# Side-chain replacements in a minibinder against an Actinophytocola polyketide cyclase family protein

The target is a polyketide cyclase/dehydrase/lipid transport protein from Actinophytocola.

Target sequence: MVELKIWTTRQRFKVAALPKRVYELVADIEGWPTVFDTVATVEPLGIERACERFRIVERSGNSWVSVREANPRRLQVRYRRTDAPTPLESMAGVWRIEPKAVGVVVALDHYFSVADDDAETAAEAGRRITAIGAAMLGSLRRTAEFGVVTHHLPTPADRAAQERKAS

Starting binder: MDFDFDEFADKMVKEIKKLAPFLSEDERETADFYLFFLMSGISKNPKRQERAKSLLKKFKEFIKDYLDNGKKSKLPIKFN

In silico complex, binder last:
């Protein structure tokens, strides 16, 4: 039997905010320019097959198309790229908001394949996807907890306020 | 001839619907996500379009063998 190789990355971040607020920040992709500092604009491209399509333009000038399916009952958003950049052959991701007694845990899982199922290529791609995912989760946490997107580290006042709350 | 993405997606959905009554809910979710995943990167890349067609055919054959073998094999998709 031919086996399909799909690699995964799994990331979890705690976010001290209400589940609905965190879900809405993830699901409302047109608001992403205010949440993620790498995102310049998001253009709706319509609905196809029950999925919403968006062009995401990064501040670098790169763009890609995300096909998304939001499930508010499960607090879940899954997406795929219509174009997977080399060396990727296919890429999809799943955002999941897991309510906790205090705050939430945000899970971001990515699934991808590479040409010829090359394990070394996949390992490098996984490191890049993980690094990008960590940055996104960090920005999401800052926005959800502070209500403002920053393109730099939080101010000392913001950190002091956060530390008092955490203690 | 241009690749008809909508026709490919319709065909994939139809093939999985034929198998869905024989799958558990978890198995259906796995198959559904696999199809969702396969649609990544194929709309503008002829090489990936041909690979997706091949993978769909192999996936259908595997699911059929899986059911015929009383579910003793494993699904070909590994999600952590």

All structures and binding changes described here are computational predictions, not laboratory measurements.

## 1. F36->M/M39->L/F62->D

In the starting binder, the first baseline, helix 2 residue F36 lies against target R78, Y79 and R80. M39 touches target R80, and F62 in helix 3 has no lasting target contact.

This candidate is predicted to diminish binding. M36 keeps target Y79 and R80 but loses R78, while the L39 backbone hydrogen-bonds to R80. Methionine may substitute poorly for a flat ring between arginines, although the new charge at binder position 62 could also contribute.

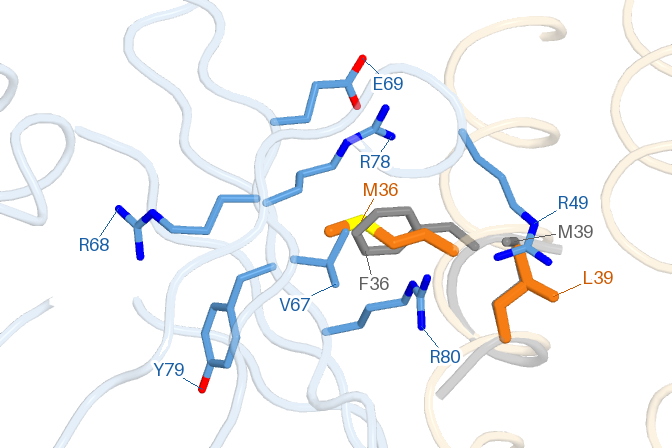
F36->M and M39->L near target R78, Y79 and R80, with old side chains in gray, new ones in orange and target residues in blue. These views use one predicted model apiece and draw its polar contacts as dashes; only those that persist from model to model count as bonds in the text.

## 2. F36->M/M39->R/S40->K

Alongside F36 and M39, this candidate replaces S40, which sits against target R80 and S90 and hydrogen-bonds to the target M91 backbone.

Predicted affinity decreases sharply, and no reliable complex emerges. Placing two long cations beside target R80 plausibly adds repulsion and crowding to the loss of the ring.

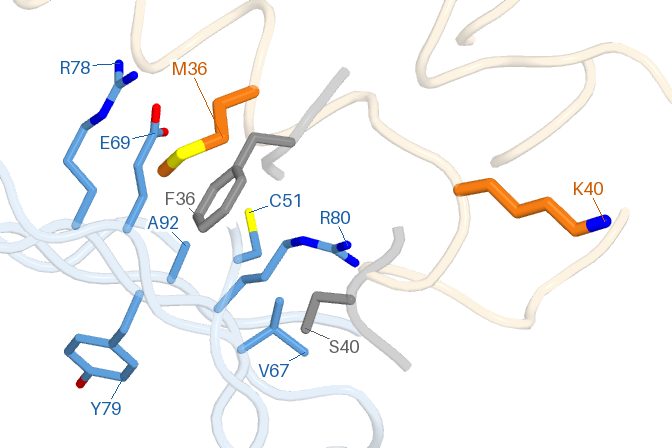
F36->M and S40->K with target R78, Y79, R80 and A92.

## 3. Y34->N/S40->E/F79->Y

Binder Y34 rests on target L4 and I6, S40 bonds to the target M91 backbone, and the loop residue F79 covers target I6 and Y111.

The candidate comes out far behind in the prediction, with its placement uncertain. Glutamate could complement target R80 in charge but may be too long for the serine site. The other replacements make the surface facing target I6 more polar.

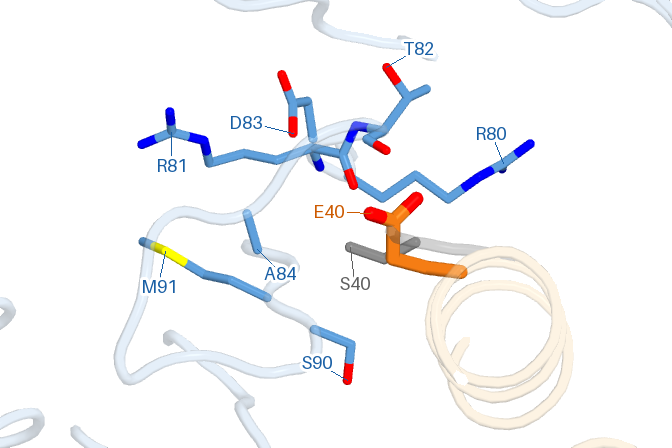
S40->E with target R80, S90 and M91.

## 4. E29->Q/F33->I/F37->Y

On helix 2, E29 forms a salt bridge with target R74. F33 contacts target R78, A92, V94 and Y111, and F37 contacts target I6, S90, M91, Y111 and F112.

The combination is predicted to be strongly deleterious and yields no dependable binding mode. Removing a charge pair while reshaping two residues on a largely nonpolar patch probably disturbs the fit, but their effects cannot be separated.

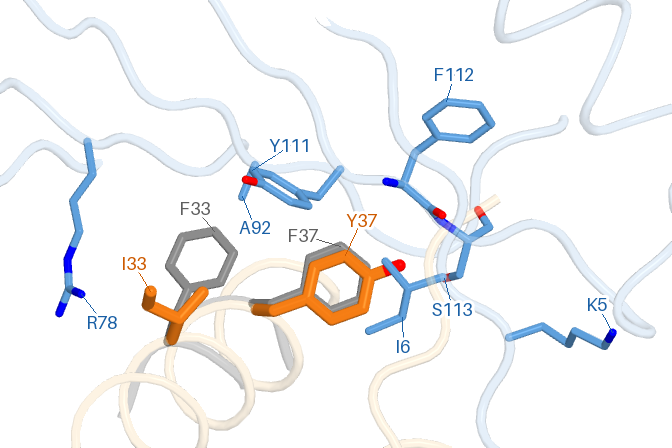
F37->Y and F33->I near target I6, A92 and Y111, with the variant laid onto the earlier design's pose.

## 5. F36->E/R48->F

F36 spans target R78 to R80. R48, in helix 3, hydrogen-bonds to the backbone of target A84 and L88 and touches target E89.

By the score, this candidate is greatly inferior, and its position on the target is unresolved. An acid offered to the target arginines does not rescue the pair, suggesting that the ring's shape at position 36 matters more than opposite charge.

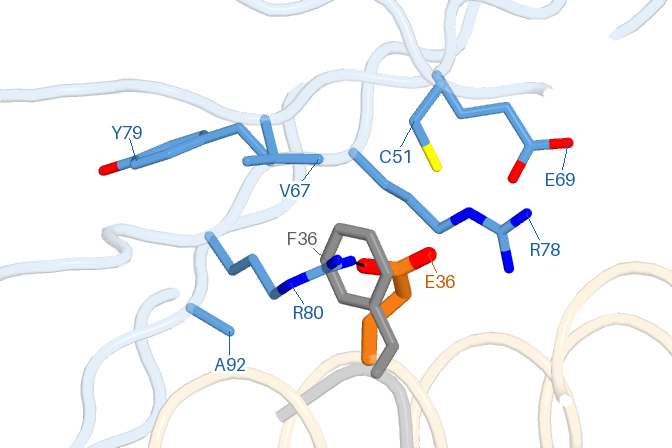
F36->E with target E69, R78, Y79 and R80.

## 6. F37->Y/F79->V/N80->L

Binder F37 and F79 both contact target I6 and Y111, while the terminal N80 only grazes target T8 and R10.

Predicted affinity decreases. Y37 gains hydrogen bonds to target S90 and S113, and L80 meets target K5 and W7 while pairing its backbone with I6. V79, however, loses target Y111 and scarcely reaches I6. The lost aromatic packing, or the cost of burying a hydroxyl, may outweigh the new bonds.

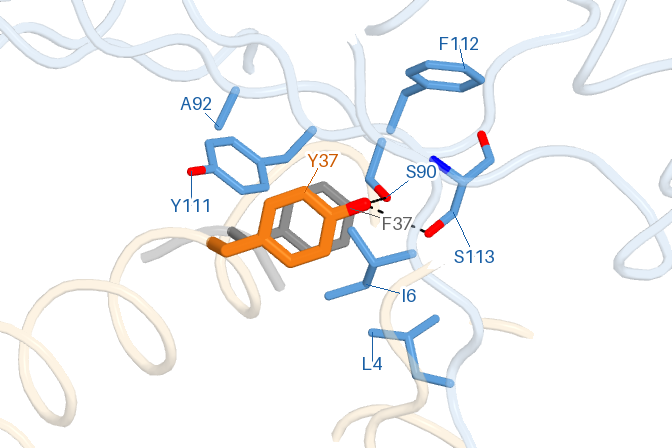
F37->Y with target I6, S90, Y111 and S113.

## 7. V13->I/M39->L/F62->Y

Neither V13 in helix 1 nor F62 contacts the target consistently, whereas M39 leans on target R80.

These replacements are predicted to be neutral, and the baseline stands. L39 retains target R80, I13 brushes target R49 and Y62 reaches target M1. Such conservative changes at the periphery seem to be tolerated without adding much.

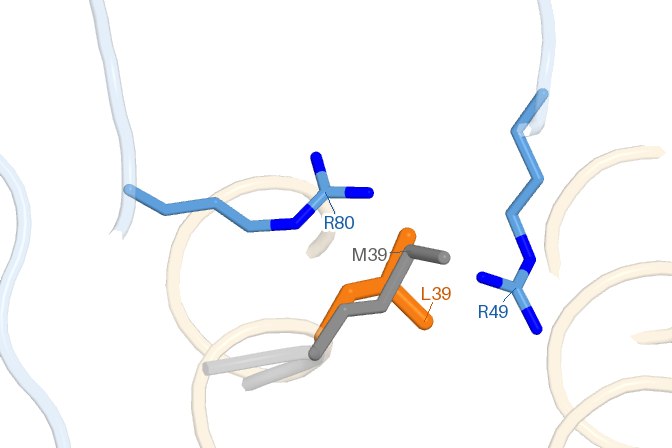
M39->L with target R49 and R80.

## 8. F36->V/S43->D

F36 covers the target strand from R78 to R80, while S43, further along helix 2, has no persistent partner.

The pair is predicted to diminish binding severely, leaving no credible docked structure. Valine is short and branched, with a modest helix propensity, so it probably cannot replace the ring. The contribution of D43 is unknown.

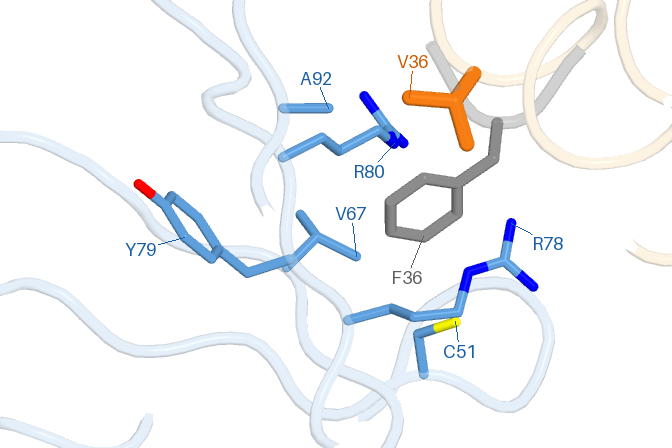
F36->V with target R78, Y79 and R80.

## 9. F33->Y/F62->Y

F33 sits on target A92, V94 and Y111 beside R78, and F62 makes no regular target contact.

The candidate comes out behind in the prediction and cannot be placed with confidence. Because Y62 was tolerated in candidate 7, suspicion falls on Y33, whose hydroxyl may not suit this snug, mostly nonpolar site.

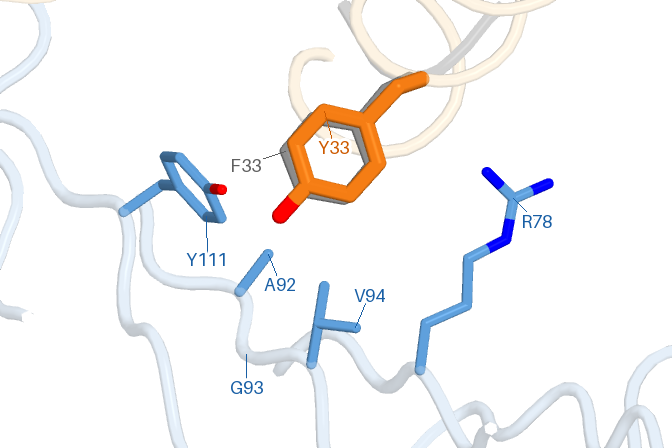
F33->Y with target R78, A92, V94 and Y111.

## 10. S40->Y/F79->W/N80->Q

S40 contacts target R80, S90 and the M91 backbone. At the binder's end, F79 lies on target I6 and Y111, and N80 lightly touches target T8 and R10.

This candidate is inferior by the score. W79 keeps the old partners and adds target T8, and Q80 forms backbone hydrogen bonds with target I6 and T8. Y40 retains only target R80, so giving up the serine's close fit is a plausible cause.

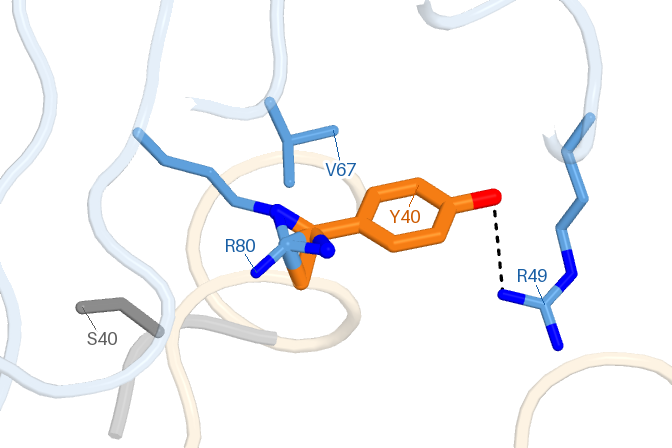
S40->Y near target R49, V67 and R80, with the old binder laid onto the new pose.

## 11. D6->E/F36->L/F37->W

D6 in helix 1 lies near the like-charged target E48. F36 covers target R78 to R80, and F37 fits among target I6, S90, M91, Y111 and F112.

Predicted affinity decreases steeply, and no trustworthy arrangement is found. Leucine lacks an aromatic face, tryptophan may overfill its site, and E6 preserves the unfavorable charge.

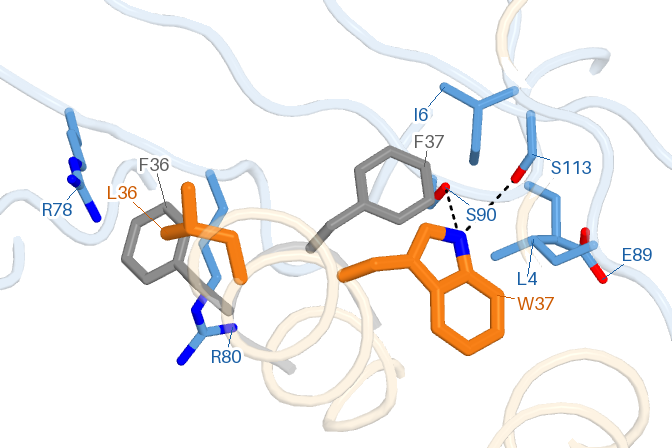
F37->W and F36->L with target I6, R78, R80 and S90.

## 12. F33->K/F36->L

F33 and F36 flank target R78, with F33 extending to target V94 and Y111 and F36 to target R80.

Their joint replacement is predicted to be highly deleterious, with no well-defined complex. Both rings are removed, and lysine would bring a positive charge to a nonpolar patch beside an arginine.

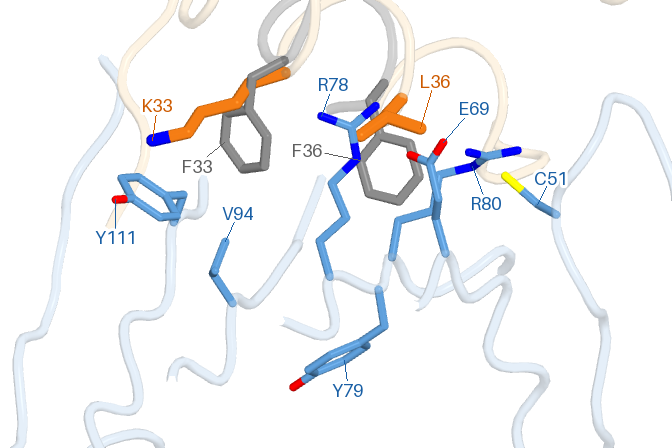
F36->L and F33->K near target R78, R80, V94 and Y111, with the variant laid onto the earlier design's pose.

## 13. M39->L/K74->E

M39 touches target R80, while K74 lies in a binder loop without a stable target contact.

The pair is predicted to boost binding and becomes the new baseline. L39 stays on target R80, and E74 makes no steady contact. Elsewhere, binder F37 gains target L4 as Y34 loses it, and binder R48 trades its bonds with target A84 and L88 for one to S90.

The contacts do not clearly explain the gain. L39 also appeared in the neutral candidate 7, which hints at an indirect or electrostatic role for E74, but neither replacement is tested alone.

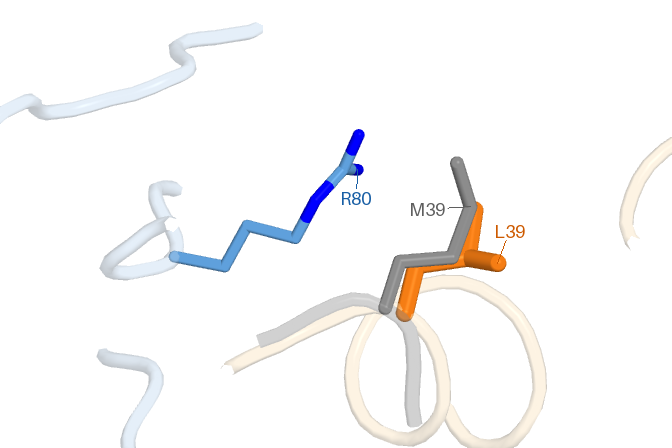
M39->L with target R80.

## 14. S43->E/R48->W/S54->N

In the new baseline, S43 skims target T82 and D83, R48 hydrogen-bonds to target S90, and S54 in helix 3 just reaches target V2.

Predicted affinity increases, and all three replacements are carried forward. E43 forms a salt bridge with target R53 and contacts T82. W48 spreads across target L4, E89, S90 and S113, and N54 touches target M1. Binder F36 also gains target A92.

A new charge pair and a broad indole surface probably extend the interface around the intact phenylalanines, though no single replacement can be credited. Similar chemistry at positions 43 and 48 in candidates 8 and 5 came with the loss of F36, which may have masked any benefit.

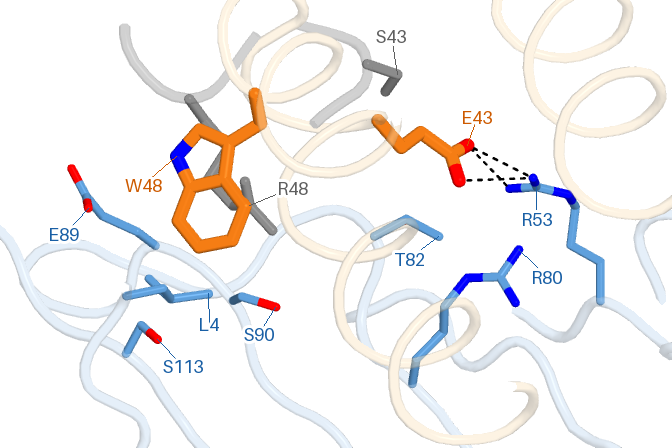
R48->W and S43->E with target L4, R53, T82, E89, S90 and S113.

## 15. F36->Q/N80->Q

F36 now contacts target R78, Y79, R80 and A92, and the N80 backbone hydrogen-bonds to target I6 and T8.

This candidate comes out far behind the baseline in the prediction. Q36 keeps only target R80, and binder S40 loses its packing against target S90. Q80 preserves the bond to target I6 and touches W7, but lacks the bond to T8. The shrunken contact at position 36 is the likelier cause, in line with the earlier replacements there.

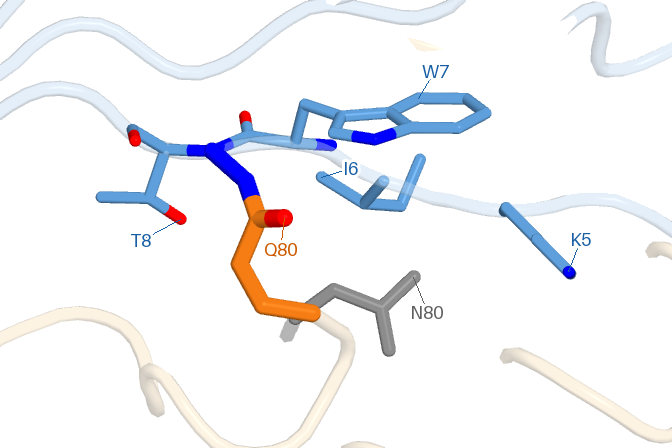
N80->Q with target K5, I6, W7 and T8.

## The final design and the target's preferences

Candidate 14 is the best design overall, combining M39->L/S43->E/R48->W/S54->N/K74->E. It is far superior to the start by the score, and its interface is modelled with confidence.

Final binder: MDFDFDEFADKMVKEIKKLAPFLSEDERETADFYLFFLLSGIEKNPKWQERAKNLLKKFKEFIKDYLDNGKKSELPIKFN

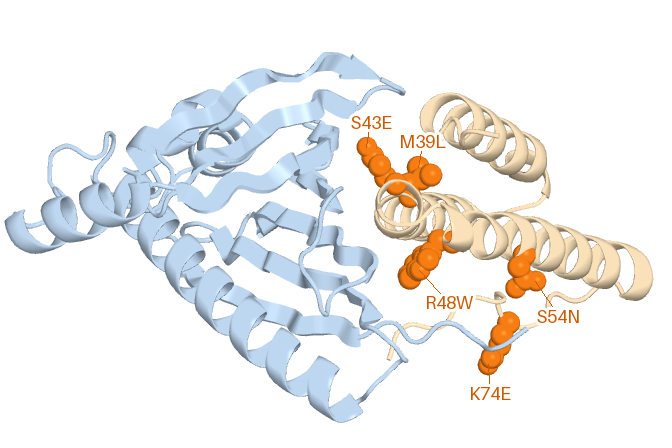
The whole final complex, with the target in pale blue, the binder in pale orange and side chains that differ from the start as orange spheres.

The predictions favor an interface carried by helix 2, with F33 on target A92, V94 and Y111, F36 along target R78 to R80, and F37 on target I6, Y111 and F112. Binder S40 supplies a small hydrogen-bonding side chain beside the target M91 backbone. Every candidate altering one of these positions falls behind, although always with other replacements present.

Around this core, the favored design has leucine at 39 against target R80, tryptophan at 48 over target L4 and S90, and phenylalanine at 79 on target I6 and Y111. Acidic residues meet the target's arginines, with binder D10 at R49, E29 at R74, D32 at R78 and E43 at R53. N54 and E74 are retained, but their roles are less certain.

The predictions argue against nonaromatic residues at binder positions 33 and 36, hydroxylated rings at 33 and 37, a larger ring at 37, and bulk or charge at 40. They favor keeping this core and adding packing and complementary charge at its edges.